Changing a nanobody's interface with a valyl-tRNA synthetase domain

The target is a tRNA-binding arm domain-containing protein of valyl-tRNA synthetase from Strongyloidea, possibly just one domain of it: MTPRSMKQVTTGPRQPIAAVFKANAAITPQEQLQKKIDKIKLKLTEIAKLEERINSGDIIPLPNQVAKVNRKTEYENEIEKLTEEMEKL

The starting binder is a 121-residue nanobody (VHH): QVQLVESGGGLVQAGGSLRLSCAASGFTVSSYGIHWYRQAPGKEREWVAAILSGDGATHYADSVKGRFTISRDNAKNTVYLQMNSLKPEDTAVYYCNVYTRDSSGLLQNYWGQGTQVTVSS

The predicted pose of the binder on its target:
Amino acid sequence: MTPRSMKQVTTGPRQPIAAVFKANAAITPQEQLQKKIDKIKLKLTEIAKLEERINSGDIIPLPNQVAKVNRKTEYENEIEKLTEEMEKL
Amino acid sequence: QVQLVESGGGLVQAGGSLRLSCAASGFTVSSYGIHWYRQAPGKEREWVAAILSGDGATHYADSVKGRFTISRDNAKNTVYLQMNSLKPEDTAVYYCNVYTRDSSGLLQNYWGQGTQVTVSS
């Protein structure tokens, strides 16, 4: 019994195992773009929370926090580019 | 055009009182947190007090708690710093400050020109 035969214990065509192995070994272009989009959405959420506290006066921002908030437009543009790229796939 | 103009500074005896004004234009003072800072000669600029947007919650540095009161008059678009029981250590230029976005959408830090407060012993 080899390490690969353990992955095939449940029997069936090798094609399903190959497809699973292929998916585990490589991310589709759609999955790669979606992961990038999701990461940027998290950054935009962090920016929105930080900006809300700055605007209310709750915190005095450090220079790097101001710089982070000011990347908002850059991130919004990147999401638009990635979304258009995904729609063309 | 965001602008902040401080006034009300002057010379006062220790134990006396002054009220500073921060007249704002280009934004609505109740929509943003407004801070007071001060800078004594040869020292770093230090935070003094804040009034928050909305309900106007207030916060103070430990060195001024119980002596200074920050307030807001929305009809005049002006923030005040009432300074009581003044000490020589309160001698400084006082600045008001706001963070808001400029016309290009960049978050900017705006300061007034400052007003001098001198407390004699």
């Amino acid at each position: 019994m080899t390490p690969r035969s353990m992955k095939q214990v449940t029997t069936g065509p090798r094609q399903p195992i190959a497809a699973v192995f292929k998916a585990n070994a490589a991310i589709t272009p759609q999955e790669q773009l979606q992961k990038k989009i999701d990461k940027i959405k998290l950054k935009l959420t962090e920016i929105a929370k930080l900006e809300e506290r700055i605007n209310s006066g709750d915190i005095i921002p450090l220079p790097n926090q101001v710089a982070k908030v000011n990347r908002k437009t850059e991130y919004e543009n990147e999401i638009e580019k990635l979304t258009e790229e995904m729609e063309k796939l | 055009q965001v602008q902040l103009v401080e006034s009300g500074g002057g010379l006062v005896q220790a134990g006396g009182s002054l009220r500073l004004s921060c007249a704002a234009s280009g934004f609505t003072v109740s929509s943003y947190g407004i801070h007071w800072y001060r800078q004594a000669p040869g020292k770093e600029r230090e935070w003094v007090a804040a009034i928050l947007s909305g309900d106007g919650a207030t916060h103070y540095a430990d060195s001024v708690k119980g002596r200074f009161t920050i307030s807001r008059d929305n009809a005049k678009n002006t923030v005040y710093l009432q300074m009581n029981s003044l000490k020589p250590e309160d001698t400084a230029v006082y600045y008001c400050n706001v963070y808001t976005r400029d016309s290009s959408g960049l978050l900017q830090n705006y300061w007034g020109q400052g007003t001098q407060v001198t407390v004699s012993s």

The target site consists of helical residues Glu51, Ile54, Asn55, Ser56, Val66, Val69, Asn70 and Lys72, plus loop residues Gly57, Asp58, Ile60 and Pro61. The nanobody's CDR1, CDR2 and framework Trp47 meet the target between Asn55 and Ile60, while CDR3 covers Ile54, Pro61 and the helical surface nearby. Numbering is sequential along each chain and follows no antibody scheme. All structures here are computer models, and every effect on binding is predicted from them, not measured.

Round 1 combines p.Tyr32Trp, p.Gly33Glu, p.Leu52Tyr and p.Ser53Arg, and predicted binding is greatly reduced. In the starting nanobody, Tyr32 and Gly33 of CDR1 meet target Asn55, the glycine through a hydrogen bond between backbones. In CDR2, Leu52 lies over target Ser56, Gly57 and Asp58, and Ser53 bonds backbone to backbone with Ser56. The variant has no reliable docked arrangement. Larger side chains may crowd this close approach, but none can be blamed individually.

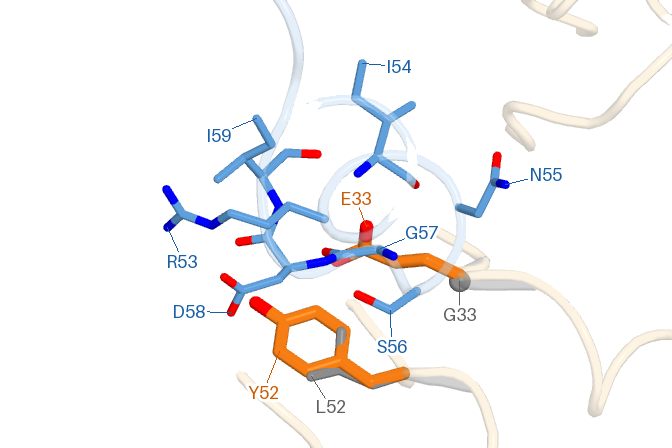
Substitutions p.Leu52Tyr and p.Gly33Glu are overlaid on the earlier pose beside target Asn55 to Asp58, with old side chains gray, new ones orange and target residues blue. In every panel, a dashed line is a polar contact in that particular model; the text goes by what most predictions agree on, which may be fewer bonds.

Round 2 changes the same positions with p.Tyr32Asn, p.Gly33Ser, p.Leu52Ile and p.Ser53Pro. Predicted affinity is much lower, and again the model cannot place the nanobody with confidence. These replacements add little bulk, but they give up an aromatic ring and a glycine and introduce a proline that constrains the backbone. Any of these could disturb the fit around target Asn55 and Ser56.

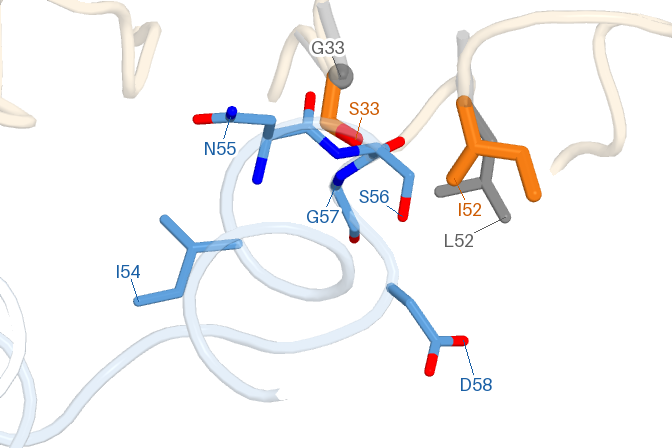
Substitutions p.Gly33Ser and p.Leu52Ile are overlaid on the earlier pose near target Ile54 to Asp58.

In round 3, p.Tyr99Val sharply reduces predicted binding. Tyr99 in CDR3 rests on target Ile54, Pro61 and Val66, a nonpolar patch, whereas the valine variant has no dependable pose. Valine is hydrophobic too, but is probably too short to cover the patch. The starting sequence remains the working design.

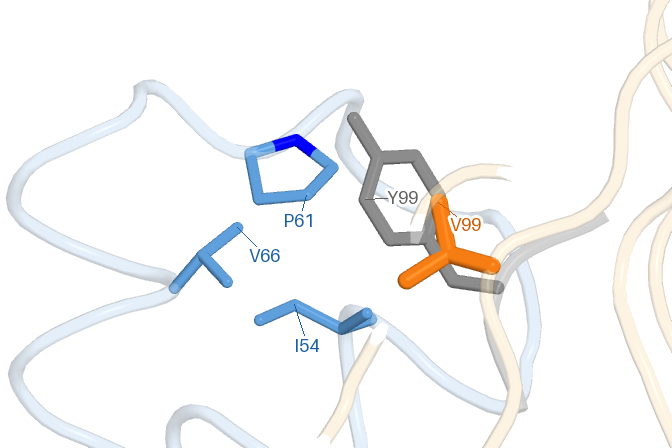
Substitution p.Tyr99Val is shown with target Ile54, Pro61 and Val66.

Round 4 introduces p.Asn109Pro, and predicted binding is improved. Neither residue at this CDR3 position makes a lasting contact with the target, so the contacts do not explain the gain. Proline might steady the loop in a useful shape, though that is conjecture. Pro109 joins the working design.

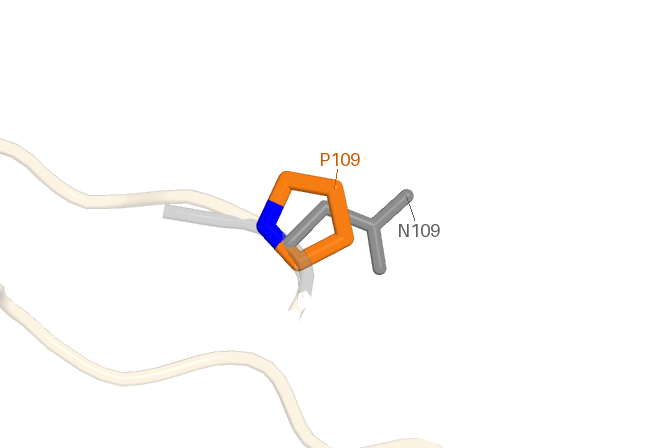
Substitution p.Asn109Pro is shown, with no target residue near enough to draw.

Round 5 takes p.Leu52Tyr alone and gives lower predicted affinity. Tyrosine lies against target Gly57 and Asp58, just as leucine does in the working design. However, binder Gly33 loses a backbone hydrogen bond to target Ser56 that is present in the working design. The ring may shift the neighboring loops without adding anything useful. Leu52 stays.

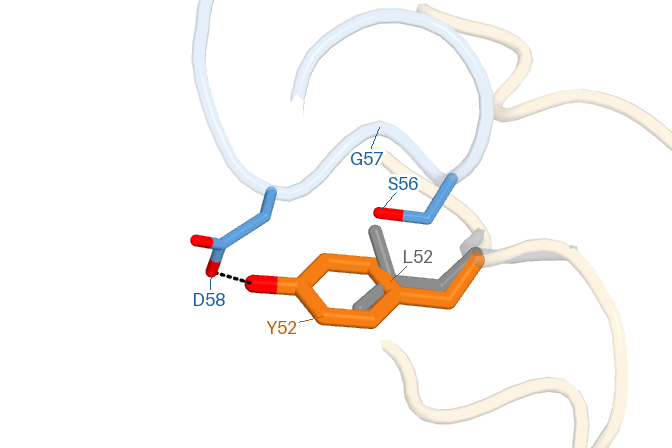
Substitution p.Leu52Tyr is shown with target Ser56, Gly57 and Asp58.

With p.Tyr32Ser in round 6, predicted binding is reduced. The tyrosine leans on target Asn55, which the small serine hardly reaches. Binder Ser53 also stops packing against target Ser56, although binder His35 gains a hydrogen bond to the backbone of target Gly57. That bond apparently does not make up for the lost packing, and Tyr32 is retained.

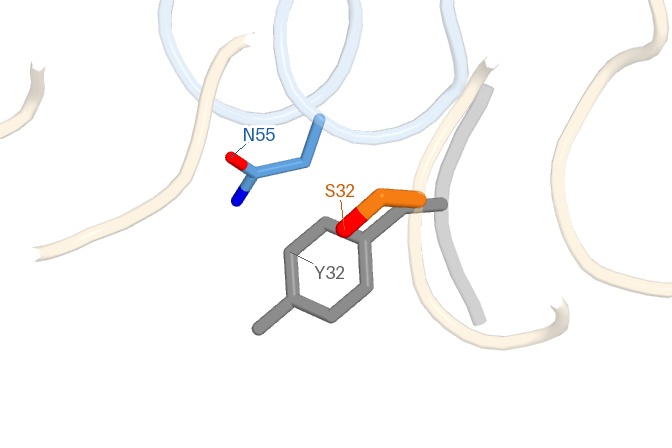
Substitution p.Tyr32Ser is shown with target Asn55.

Round 7 makes p.Gly33Tyr, and predicted affinity is far lower. In the working design, the backbone of Gly33 hydrogen bonds to the backbones of target Asn55 and Ser56. With tyrosine, no trustworthy complex emerges. Glycine has no side chain and lets two main chains come very close, so a ring here plausibly holds them apart.

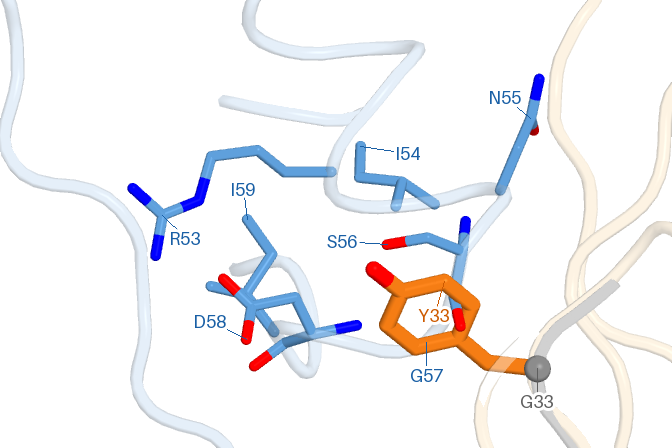
Substitution p.Gly33Tyr is overlaid on the earlier pose beside target Arg53 to Ile59.

Round 8 brings together p.Leu52His, p.Tyr99Leu, p.Arg101Leu and p.Leu107Tyr, and predicted binding is heavily reduced. In CDR3, Leu101 has no steady target contact, so the arginine's salt bridge to target Glu51 is gone. Leu99 touches target Ile54 and Val66, where the tyrosine touched Ile54 and Pro61. Tyr107 leaves target Ile54 and hydrogen bonds to Glu51 and Asn55, while keeping the leucine's packing on Val69 and backbone bond to Asn70.

In CDR2, His52 adds target Ser56 to its contacts with Gly57 and Asp58. Binder Ser53 gains a bond to the backbone of target Asn55, while binder Gly33 loses its bond to Ser56. New hydrogen bonds thus do not guarantee a better design. The lost salt bridge and smaller residue 99 are plausible costs, but this round cannot separate them, and the whole set is dropped.

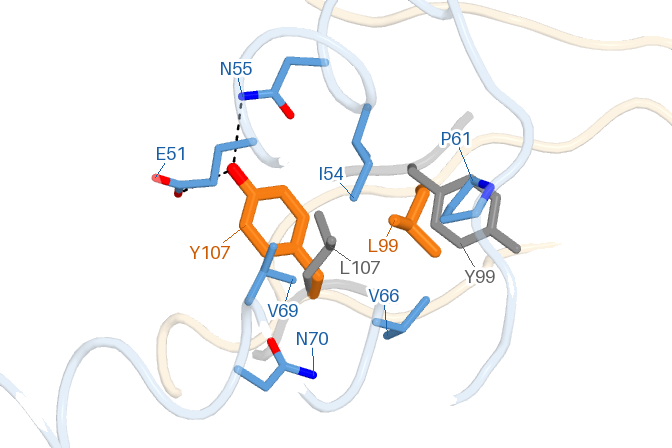
Substitutions p.Leu107Tyr and p.Tyr99Leu are shown with target Glu51, Ile54, Asn55, Pro61, Val66, Val69 and Asn70.

Round 9 applies p.Gly33Thr, with a steep drop in predicted affinity. The glycine's backbone pairing with target Asn55 and Ser56 gives way to an uncertain pose. Threonine is much smaller than tyrosine, which suggests that even a modest side chain is too much here, or that the loop needs glycine's flexibility.

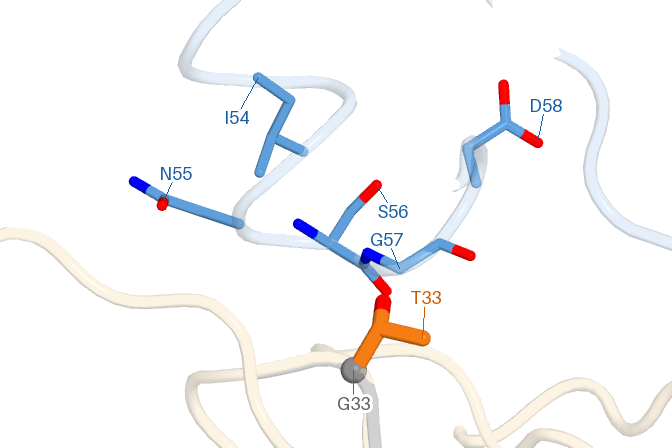
Substitution p.Gly33Thr is overlaid on the earlier pose near target Ile54 to Asp58.

In round 10, p.Tyr99Trp improves predicted binding. The working design's tyrosine covers target Ile54 and Pro61, and tryptophan extends that coverage to Val66. Binder Arg101 also picks up a hydrogen bond to the backbone of target Val69. A broad, flat side chain seems to suit this nonpolar patch, consistent with the result for valine. Trp99 is carried forward alongside Pro109.

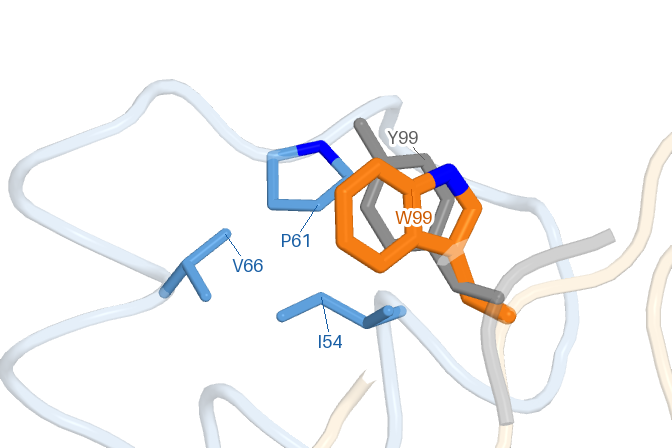
Substitution p.Tyr99Trp is shown with target Ile54, Pro61 and Val66.

Round 11 is p.Tyr32Phe, which leaves predicted binding essentially unchanged. Both rings rest on target Asn55. Taken with the serine result, this suggests that the ring does the work and the hydroxyl matters little. The working design keeps Tyr32.

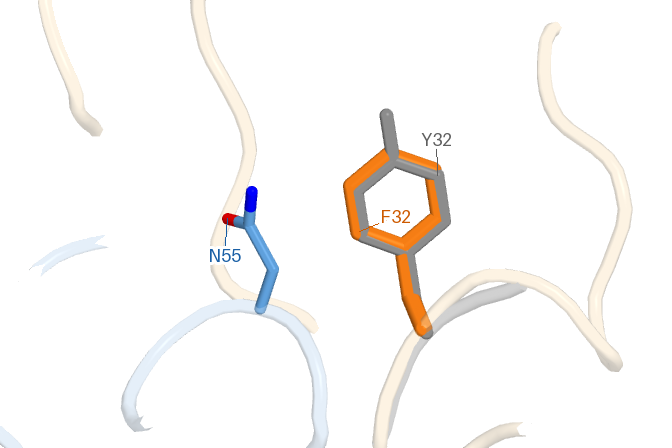
Substitution p.Tyr32Phe is shown with target Asn55.

For p.Ser53Gly in round 12, predicted affinity is lower. The backbone hydrogen bond to target Ser56 survives, but the serine's packing against that residue disappears. Even this small side chain appears to contribute, whether through contact or by making CDR2 less floppy, so Ser53 stays.

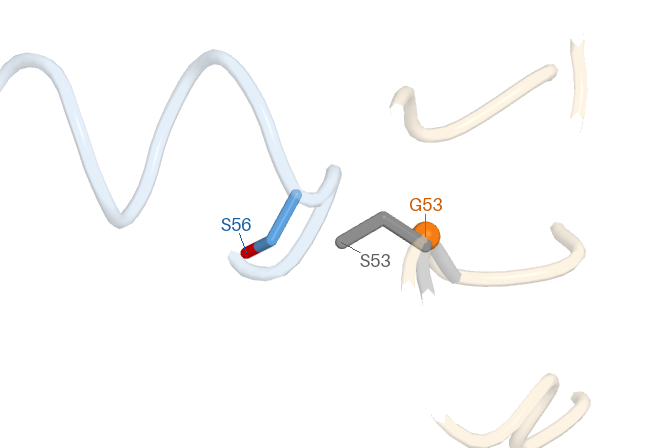
Substitution p.Ser53Gly is shown with target Ser56.

Round 13 combines p.His35Trp, p.Leu52Gln, p.Ser53Asn and p.Leu107Tyr, and predicted binding is severely reduced. Beforehand, binder His35 sits against target Gly57 and Ile60, Leu52 and Ser53 meet the target around Ser56, and Leu107 covers target Ile54 and Val69. Afterwards there is no convincing pose to inspect. Tryptophan could crowd the target loop, but the cause is unresolved. Tyr107 also features in round 8, though neither round isolates it.

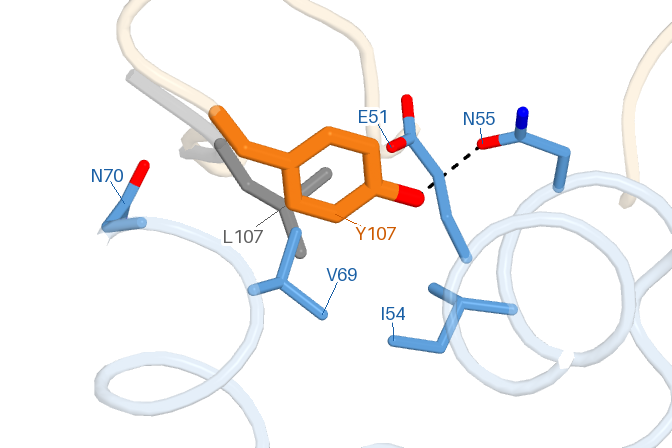
Substitution p.Leu107Tyr is shown with target Glu51, Ile54, Asn55, Val69 and Asn70.

Round 14 combines p.Val29Ile, p.Leu52Arg, p.Thr100Lys and p.Gln108Arg, and predicted affinity is higher. Where Leu52 packs against target Ser56, Gly57 and Asp58, arginine keeps the Ser56 contact and forms a salt bridge with Asp58. Binder positions 29 in CDR1 and 100 and 108 in CDR3 have no persistent target contact before or after. Pairing a positive charge with the aspartate is the most visible explanation, but the other substitutions may act indirectly, so the gain belongs to the set. All four enter the working design.

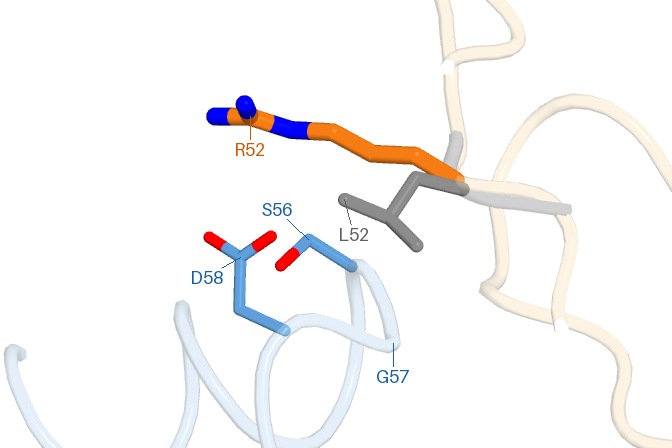
Substitution p.Leu52Arg is shown with target Ser56, Gly57 and Asp58.

Round 15 makes p.Trp99Met, and predicted binding is reduced. Methionine still touches target Ile54 and Pro61 but misses Val66. Elsewhere, binder His35 loses contact with target Ile60, while binder Arg52 adds packing on target Asp58. A slim, flexible chain probably fills the patch less well than the indole ring, and Trp99 is retained.

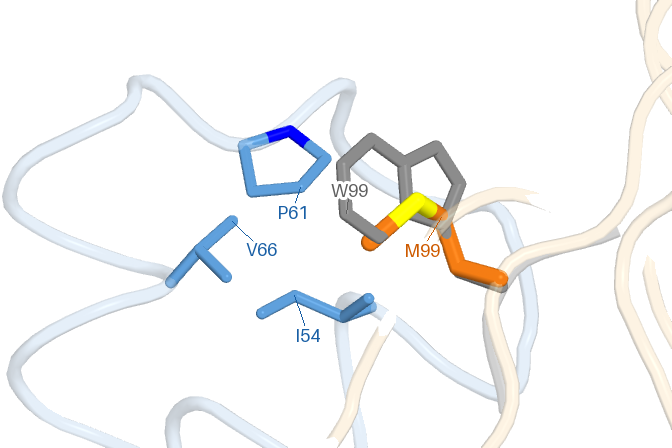
Substitution p.Trp99Met is shown with target Ile54, Pro61 and Val66.

With p.Gly33Gln in round 16, predicted affinity is much lower. Glycine bonds to the backbone of target Asn55, whereas the glutamine variant cannot be placed reliably. Aromatic, small branched and flexible polar replacements all fare alike, pointing to a need for glycine itself.

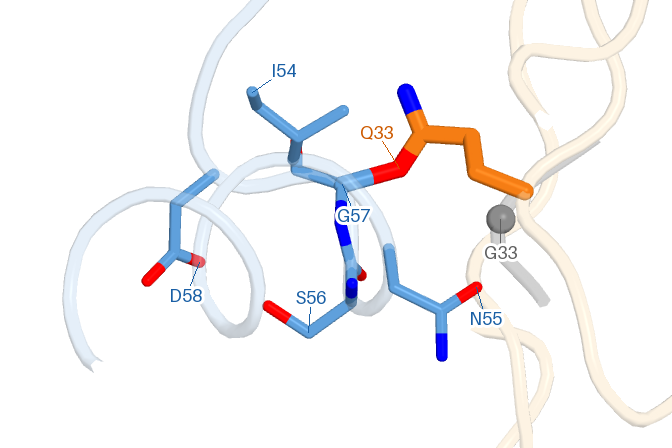
Substitution p.Gly33Gln is overlaid on the earlier pose near target Ile54 to Asp58.

The best design overall comes from round 14 and carries p.Val29Ile, p.Leu52Arg, p.Tyr99Trp, p.Thr100Lys, p.Gln108Arg and p.Asn109Pro. Its predicted binding is greatly improved over the start, and its interface is modelled with confidence.

Its sequence is: QVQLVESGGGLVQAGGSLRLSCAASGFTISSYGIHWYRQAPGKEREWVAAIRSGDGATHYADSVKGRFTISRDNAKNTVYLQMNSLKPEDTAVYYCNVWKRDSSGLLRPYWGQGTQVTVSS

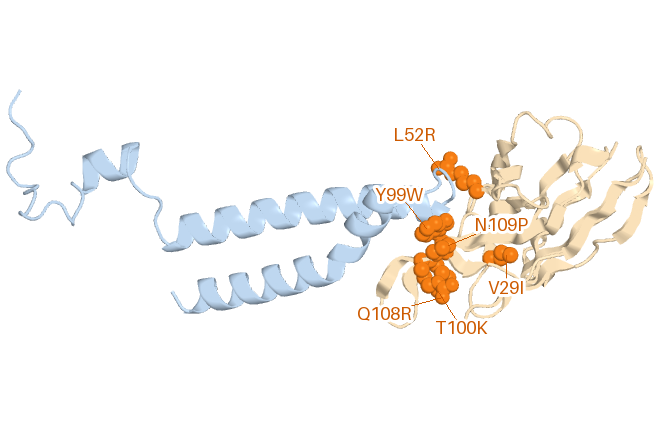
The whole final complex is shown with the target pale blue, the binder pale orange and side chains that differ from the start as orange spheres.

For this target, the predictions favor a close backbone fit at its Asn55 and Ser56. That means glycine at binder position 33, an aromatic ring at 32 and serine rather than glycine at 53. They also favor a large aromatic at binder position 99, with tryptophan best among those tried, to span target Ile54, Pro61 and Val66. Arginine at binder position 52 complements target Asp58, although its support comes only from a combined change. Pro109 helps without any steady target contact.

The rest of the modelled interface is never tested singly. Binder His35 and Trp47 cover target Ile60, Leu106 rests on target Asn70, and Leu107 packs on target Ile54 and Val69. Binder Arg101 pairs with target Glu51 and bonds to the Val69 backbone, despite lying against the like-charged Lys72. The clearest things to avoid in these models are a side chain at binder position 33, a smaller nonaromatic residue at 99, serine at 32 and tyrosine at 52.